Side-chain substitutions in a minibinder against a Pseudomonas ATPase

The target was an ATPase from Pseudomonas, possibly a single domain of it, with the sequence: MDKYQESQKNKLFKTSPHDPYCLQRIEGSAVCSQCGAVYQAGNWTWSRPENTVVHSAQEMTCPACRRIHDNMPAGTLTLSGSFLQKHRNEIIHLMEHTEEKEKTDHALERIIKLTDSAGELIVTTTGIHLASRLGHALESAFKGTSDYRYSENEYGVSIHWTRDK

The starting minibinder, which served as the first template, had the sequence: GPYSPEERAFMEVYLMVLAKIHMRRNGVPATPELLARLRRIARERLAAGDQTFAEILQELKRIIEEQ

Modelled complex:
């Protein structure tokens, strides 16, 4: 892993304090009215808090659902190349499986939508980690080449994956 | 066992959110009358304390599906 990739990894694993959708202060506990994710102590999860004292309960909309509603992706993955046309179903199944695995442990990581445009498949996500996982999954399963570009001014990543025959 | 007042308040919010999600997925209108009925049942079951969260949720879902 090169120095740049390691640096980006370390940033992503530490916190998401720079994600504009995650800056809202939340006192106590909350439940997302759109998806049912639960907020407790700085984290959104799919499980009820089991071992913490619950103070003030409120309904709100979690950062992931707000990004979906606003159509404001944190990640954008663009797939291109002739391999895509022949193996579209395999690629979509891989991405759905990857999302399911990531979403289990990271409630705010989801695919927003898939869009066909000019022979490309454009996949958007609510989080940069899922976008990166999708890129890695494509490389692992189907090889090809990828380019990752992380935003300096916004919480975001743009990934271009391509494979010709 | 019985829940604390704070736990009951949180569980009521959580049950109602999950019920509304279920109504939306089943195309059931969230009328004020249905919401009030579901909330009353959730409160009563939580106060009684003899059912699990999952059992209470299944009761709410069954009521929604019967609409």
């Amino acid at each position: 892993m090169d120095k740049y990739q390691e640096s980006q990894k370390n940033k992503l694993f530490k916190t998401s304090p720079h994600d504009p959708y995650c800056l809202q202060r939340i006192e106590g506990s909350a439940v997302c009215s759109q998806c049912g994710a639960v907020y407790q102590a700085g984290n959104w999860t799919w499980s009820r808090p089991e071992n913490t004292v619950v103070h003030s309960a409120q309904e709100m909309t979690c950062p992931a659902c707000r990004r979906i509603h606003d159509n404001m992706p944190a990640g954008t993955l663009t797939l291109s190349g002739s391999f895509l046309q022949k193996h579209r179903n395999e690629i979509i199944h891989l991405m759905e499986h990857t999302e399911e695995k990531e979403k289990t442990d990271h409630a705010l990581e989801r695919i927003i939508k898939l869009t066909d445009s000019a022979g490309e498949l454009i996949v958007t996500t609510t989080g940069i980690h899922l976008a990166s996982r999708l890129g890695h999954a494509l490389e692992s399963a189907f090889k090809g080449t990828s380019d990752y570009r992380y935003s300096e001014n916004e919480y975001g990543v743009s990934i271009h994956w391509t494979r010709d025959k | 066992g019985p829940y604390s007042p704070e736990e009951r308040a949180f569980m009521e919010v959580y049950l109602m959110v999950l019920a509304k999600i279920h109504m939306r997925r089943n195309g059931v209108p969230a009328t004020p009358e249905l919401l009030a009925r579901l909330r009353r049942i959730a409160r009563e079951r939580l106060a009684a304390g003899d059912q699990t969260f999952a059992e209470i949720l299944q009761e709410l879902k069954r009521i929604i599906e019967e609409q």

All structures and changes in binding described here were computational predictions, and none was measured in the laboratory.

The first variant carried V17M, in the first helix of the binder, where the valine lay against target residues V31, S33 and E59. Predicted binding was reduced, and the starting design remained the template. The binder adopted a different pose, with the methionine meeting target V31, V54 and A57. The longer side chain probably did not fit the space that the compact valine had occupied.

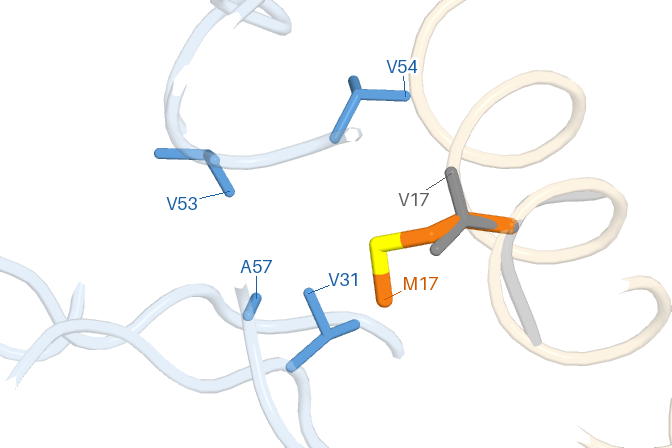
V17M near target V31, V53, V54 and A57, with the old binder laid onto the new pose (old side chain gray, new side chain orange, target residues blue). These views use one predicted model apiece and draw its polar contacts as dashes; the text counts only contacts that most of the models share.

Further along the same helix, R24T replaced an arginine that only grazed target S33 and Q34. Predicted affinity fell, and the arginine was kept. The threonine made no lasting contact with the target, which suggested that a long polar side chain was useful for reaching this loop, however light the contact.

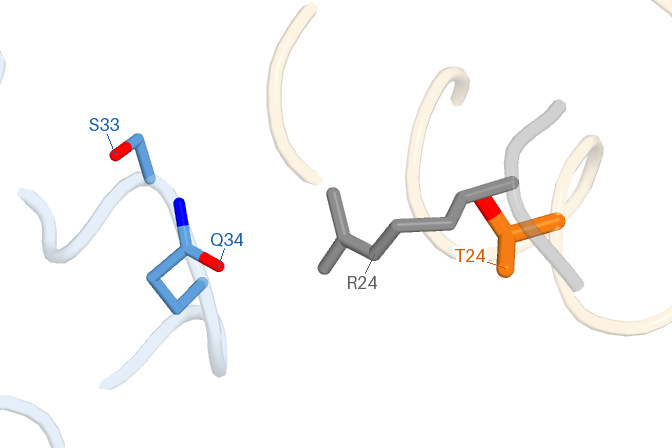
R24T beside target S33 and Q34.

M11D put an acidic residue in place of a first-helix methionine that had no consistent partner on the target. Predicted binding improved, and this variant became the template. The aspartate formed a salt bridge with target R48, and binder E7 also came to rest against that arginine and pair with its charge. The two carboxylates, a helical turn apart, appeared to hold this loop residue together.

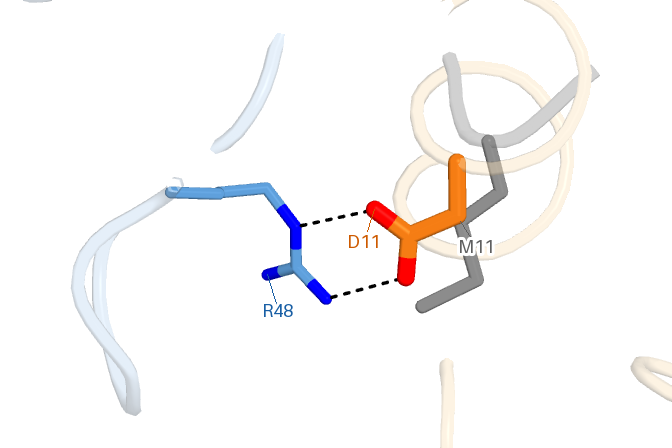
M11D with target R48.

The next variant combined V17L and L18H in the first helix. V17 contacted target V31, S33 and E59, whereas L18 merely brushed target G36. By the model, the variant was far less likely to bind, and neither substitution was retained. No reliable pose was obtained, so new contacts could not be assigned. Extra bulk at position 17 or the loss of leucine at position 18 could each have been responsible.

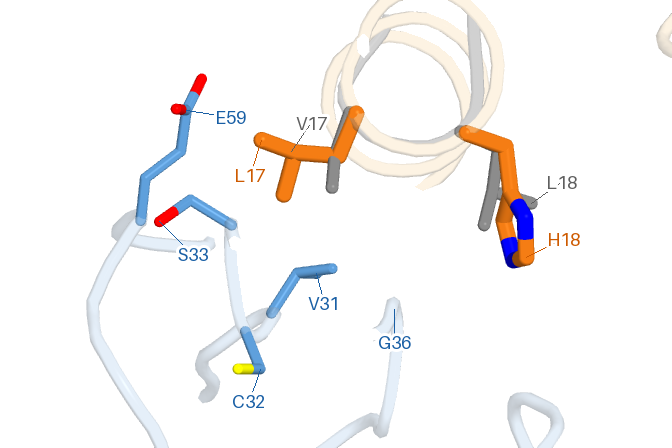
V17L and L18H laid onto the earlier design's pose, with target V31, C32, S33, G36 and E59.

E7D and F10G were also made together in the first helix. E7 touched target V54 and formed its salt bridge with R48, while the F10 ring sat among target S29, V31, V38, R48, V54 and A57. Predicted affinity fell sharply, and the template stood. The model could not place this binder with confidence. Glycine removed the ring and may have weakened the helix, while aspartate shortened the reach of the acid, but these effects could not be separated.

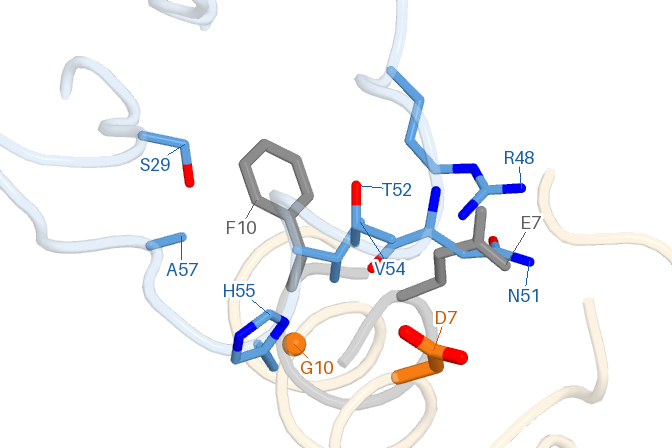
F10G and E7D with target S29, R48, N51, T52, V54, H55 and A57.

Another first-helix pair was K20R and N26R. The lysine formed a salt bridge with target E59, and the asparagine had no stable contact with the target. The pair was predicted to be helpful, and both substitutions entered the template. R20 kept the salt bridge, R26 found no steady partner, and binder E7 lost its contact with target V54. The broad guanidinium group may have paired better with E59, but the contacts did not explain the gain, and neither substitution was tested alone.

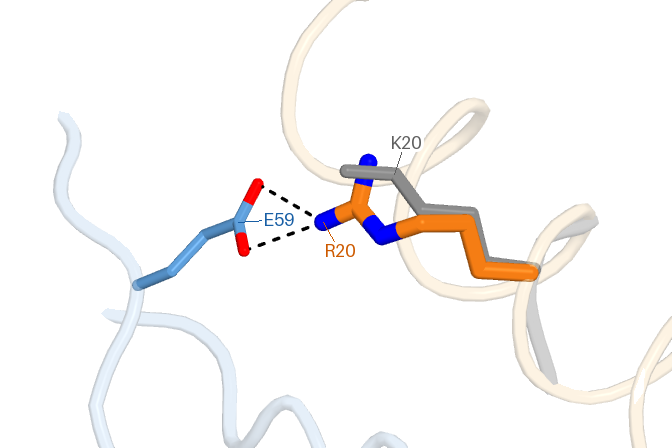
K20R opposite target E59.

Y14L changed a tyrosine in the middle of the first helix that rested on target V31 and V38 and hydrogen-bonded to the backbone of target W46. Predicted binding was essentially unchanged, and the template kept its tyrosine. Leucine preserved the contact with both valines but not the hydrogen bond, and binder V13 gained a contact with target V31. Covering these nonpolar strand residues seemed to matter more than the bond to W46.

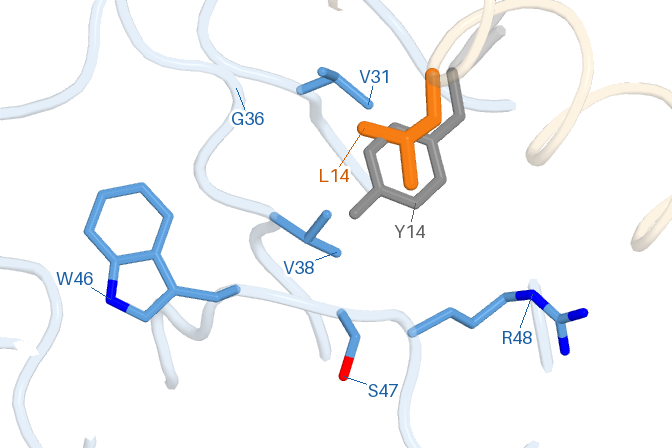
Y14L with target V31, G36, V38, W46, S47 and R48.

F10E introduced a negative charge where the phenylalanine spanned target S29, V31, V38, R48, V54 and A57. The substitution was predicted to be very harmful and was discarded. It yielded no dependable model of the complex. Although R48 was nearby, most of this patch was nonpolar, and burying a carboxylate there would probably have meant shedding its water for little return.

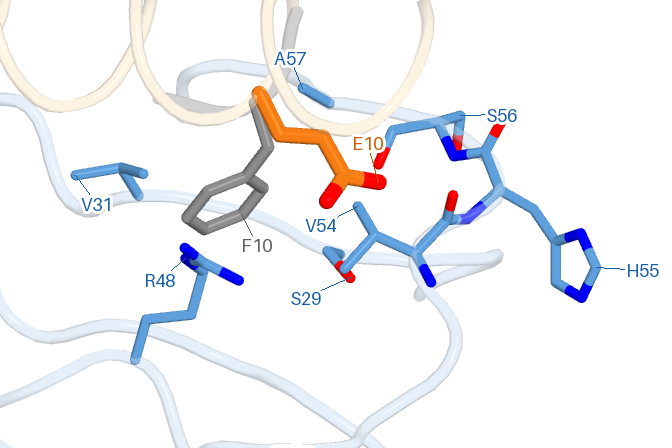
F10E laid onto the earlier design's pose, with target S29, V31, R48, V54, H55, S56 and A57.

F10D with D11Y reversed the order of the aromatic and acidic residues, altering both the ring on the target's valine-rich patch and the aspartate paired with target R48. Predicted binding was greatly reduced, and the pair was not carried forward. The binder docked differently, with D10 taking up a salt bridge to R48 and Y11 only skimming target C35 and K103. A salt bridge to R48 was apparently not enough to preserve the original arrangement.

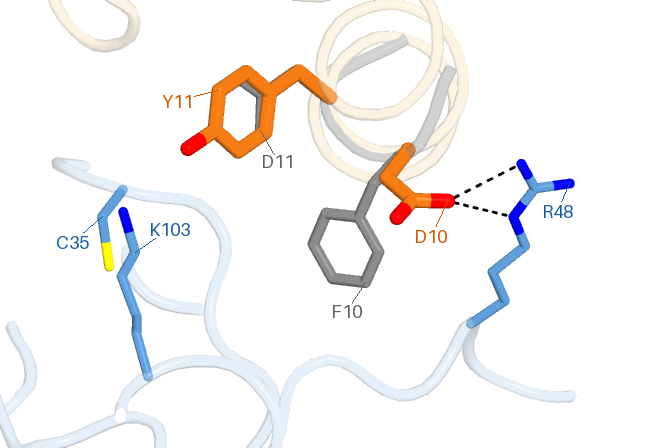
F10D and D11Y with target C35, R48 and K103, the old binder laid onto the new pose.

L18S placed a small polar residue at the edge of the interface, where the leucine made only marginal contact with target G36. The model judged this variant less likely to bind, so the leucine stayed. Serine had no persistent contact with the target. So small a change at the interface hardly explained the result, and leucine may instead have helped to stabilize the binder's own helix.

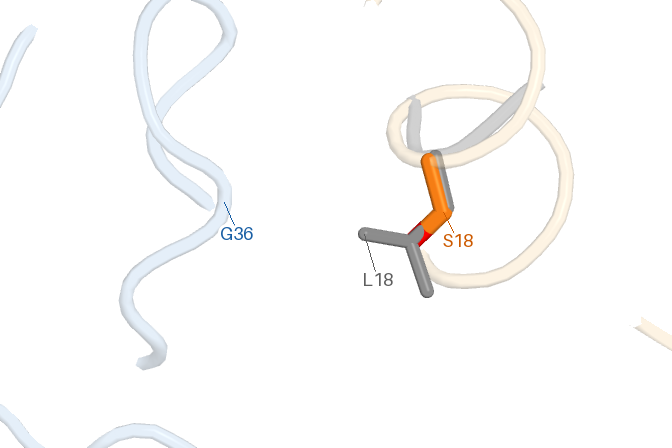
L18S near target G36.

L18G removed the side chain of the same leucine, with its glancing approach to target G36. Predicted affinity dropped steeply, and the template was left as it was. Like serine, glycine did not engage the target. The larger penalty was consistent with a structural role for this position, since leucine favors a helix, serine does so less, and glycine less still.

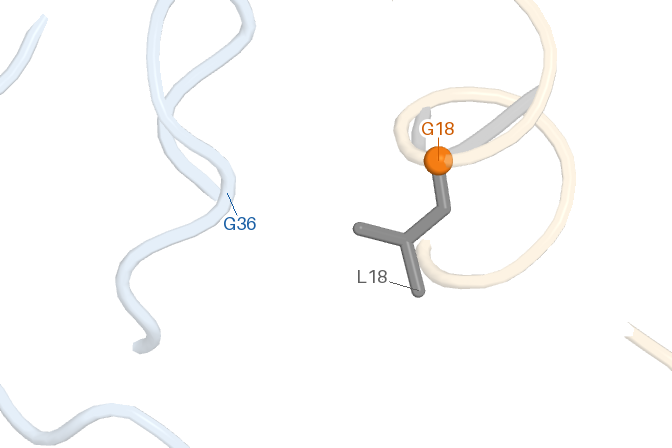
L18G near target G36.

Y3E was then combined with F10L. Y3, in the loop preceding the binder's first helix, lightly touched target R48, and F10 covered the patch around target V31, V38 and V54. The combination was predicted to be strongly harmful and was set aside. The model found no convincing placement for the binder. Leucine, though hydrophobic, may have lacked the breadth of the ring, but a contribution from Y3E could not be excluded.

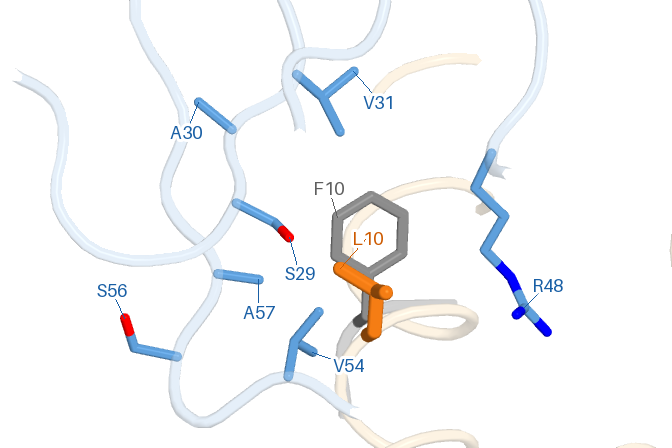
F10L with target S29, A30, V31, R48, V54, S56 and A57.

V17Y put an aromatic residue in place of the valine lodged against target V31, S33 and E59. The variant was much less likely to bind, by the model, and valine was retained. No trustworthy pose emerged. Together with the methionine variant and the pair containing V17L, this suggested that position 17 lay too close to the target to accept a larger side chain.

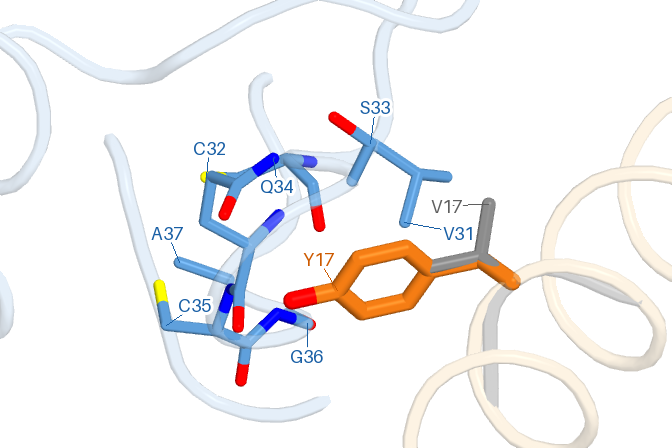
V17Y laid onto the earlier design's pose, with target V31, C32, S33, Q34, C35, G36 and A37.

F10A cut back to a methyl group the side chain that contacted target S29, V31, V38, R48, V54 and A57. A large fall in predicted affinity followed, and the substitution was dropped. Alanine reached only V54. Binder E6 and Y14 gained contacts with target H55 and R48, respectively, but Y14 lost its hydrogen bond to target W46 and binder V17 parted from target S33. The ring thus seemed both to fill the patch and to keep its neighbors in position.

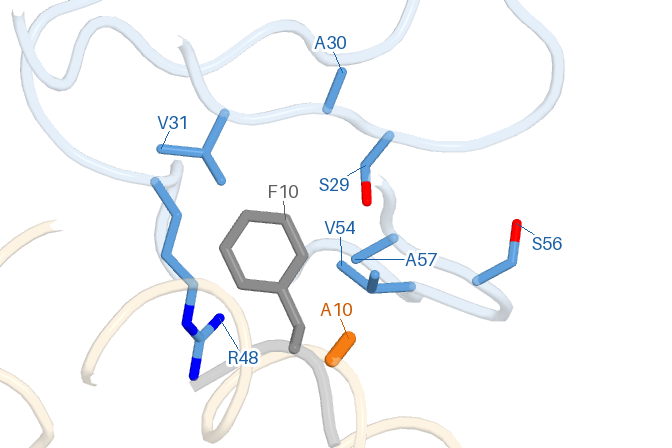
F10A with target S29, A30, V31, R48, V54, S56 and A57.

I21F enlarged a first-helix residue that leaned on Q34 and C35 in a target loop. Predicted binding was markedly reduced, and isoleucine remained in the template. The phenylalanine touched target S33 and G36 as well as Q34 and C35, and binder V13 reached target V31, but binder R24 lost a hydrogen bond that it had made to the Q34 backbone in the template. The ring may have crowded the loop, so that wider contact came with a poorer fit.

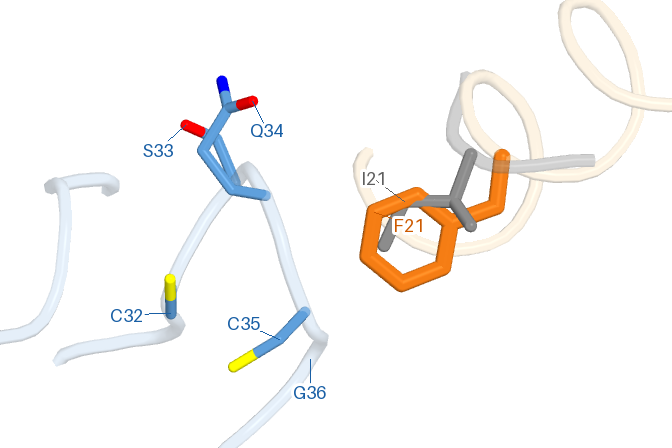
I21F against target C32, S33, Q34, C35 and G36.

Y3D exchanged the tyrosine in the binder's opening loop, which had only a faint contact with target R48, for an acid. The substitution was predicted to be harmless but offered no clear gain, and it was not adopted. The aspartate formed no steady contact with the target. An acid in this loop was presumably too mobile or too distant to pair with R48.

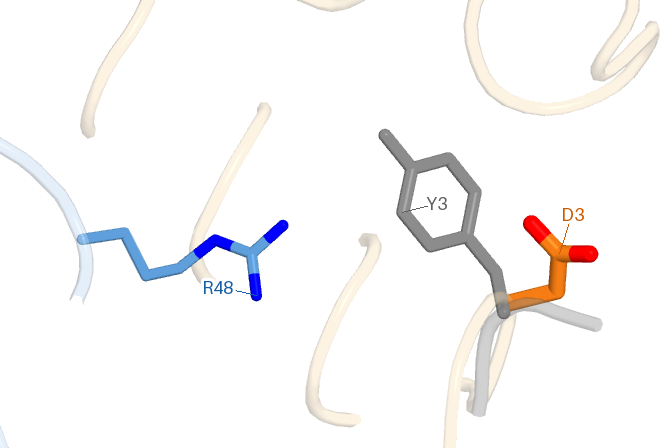
Y3D with target R48.

F10Y added a hydroxyl group to the ring seated among target S29, V31, V38, R48, V54 and A57. Predicted affinity fell substantially, and phenylalanine was kept. Tyrosine still met S29, R48, V54 and A57 but no longer touched V31 or V38. The polar tip probably could not be accommodated against these valines, in keeping with the poor predictions for every other replacement of F10.

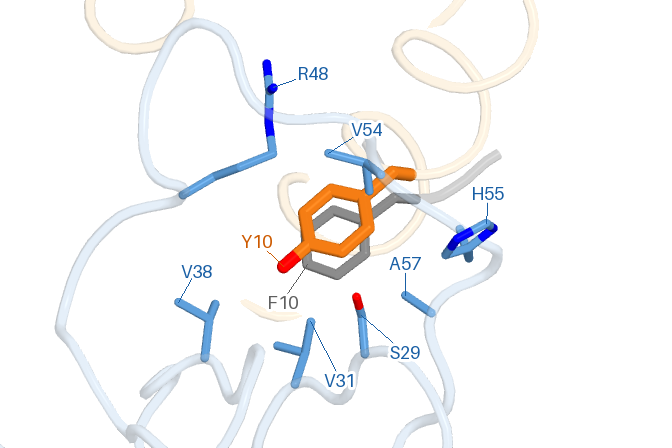
F10Y with target S29, V31, V38, R48, V54, H55 and A57.

Y14H substituted a smaller ring for the tyrosine that covered target V31 and V38 and bonded to the backbone of target W46. Predicted affinity rose, and the variant became the template. Histidine stayed on both valines and hydrogen-bonded to the backbone of target G36 instead. Binder E7 regained its contact with target V54, while binder R24 lost its bond to the backbone of target Q34. Since leucine had been neutral here, the benefit plausibly came from combining the same packing with a better-placed hydrogen bond.

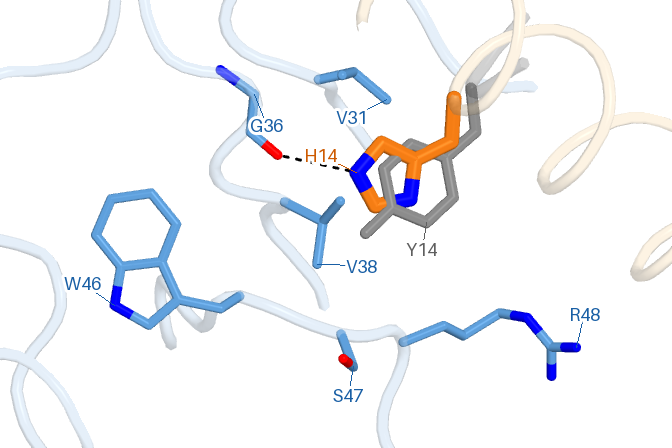
Y14H with target V31, G36, V38, W46, S47 and R48.

On this template, D11Y alone replaced the aspartate that formed a salt bridge with target R48. Predicted binding was severely reduced, and the aspartate was retained. The binder shifted to another pose, in which the tyrosine made only slight contact with target C35. Loss of the charge pair, perhaps compounded by the bulk of the ring, was the likely cause, in agreement with the earlier gain from M11D.

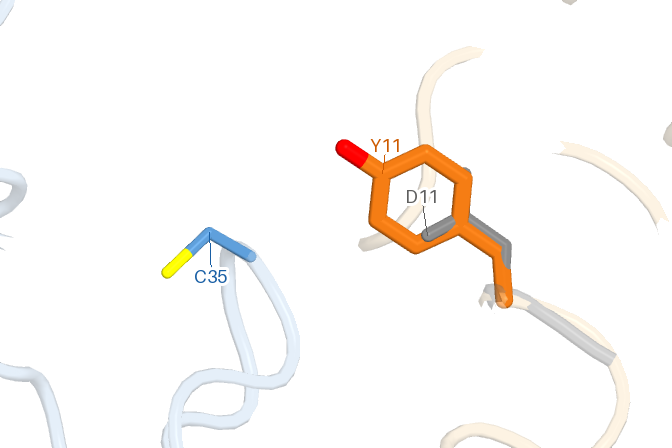
D11Y with target C35, the old binder laid onto the new pose.

The best design overall carried M11D, Y14H, K20R and N26R. Its interface was modelled with confidence, and its predicted binding was greatly improved over that of the starting design. Its sequence was: GPYSPEERAFDEVHLMVLARIHMRRRGVPATPELLARLRRIARERLAAGDQTFAEILQELKRIIEEQ

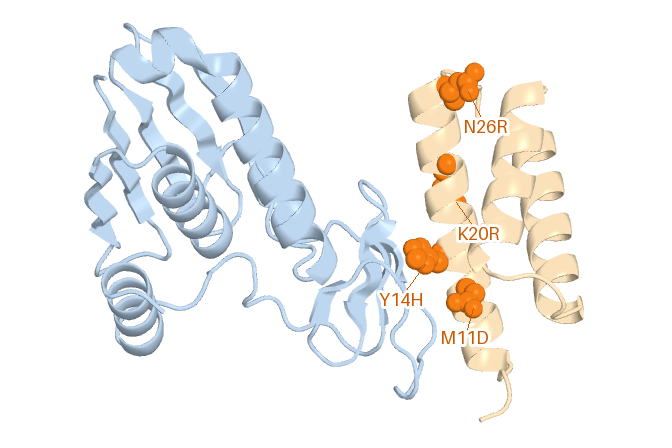
The whole final complex, with the target in pale blue, the binder in pale orange and the side chains that differ from the start as orange spheres.

Taken together, the predictions favored a helix that laid a closely fitted nonpolar face over target V31, V38, V54 and A57. Phenylalanine at binder position 10 was central, and every variant with a smaller, acidic or hydroxylated residue there fared much worse. Binder V13, which was never varied, rested on target A57. Position 14 did best with histidine, which covered target V31 and V38 while bonding to the G36 backbone, although tyrosine and leucine were tolerated. Positions 17 and 21 favored the compact, branched valine and isoleucine over the larger residues tried.

On either side of this core, the predictions favored complementary charges, with binder E7 and D11 facing target R48 and a basic residue at position 20 facing target E59. Arginine was preferred to threonine at position 24, where it bonded to the backbone of target S33 in the best design, and leucine was preferred at position 18, probably for helix stability. The changes to avoid, by the model, were replacing F10, adding bulk at positions 17 or 21, giving up the acid at position 11, and putting serine or glycine at position 18.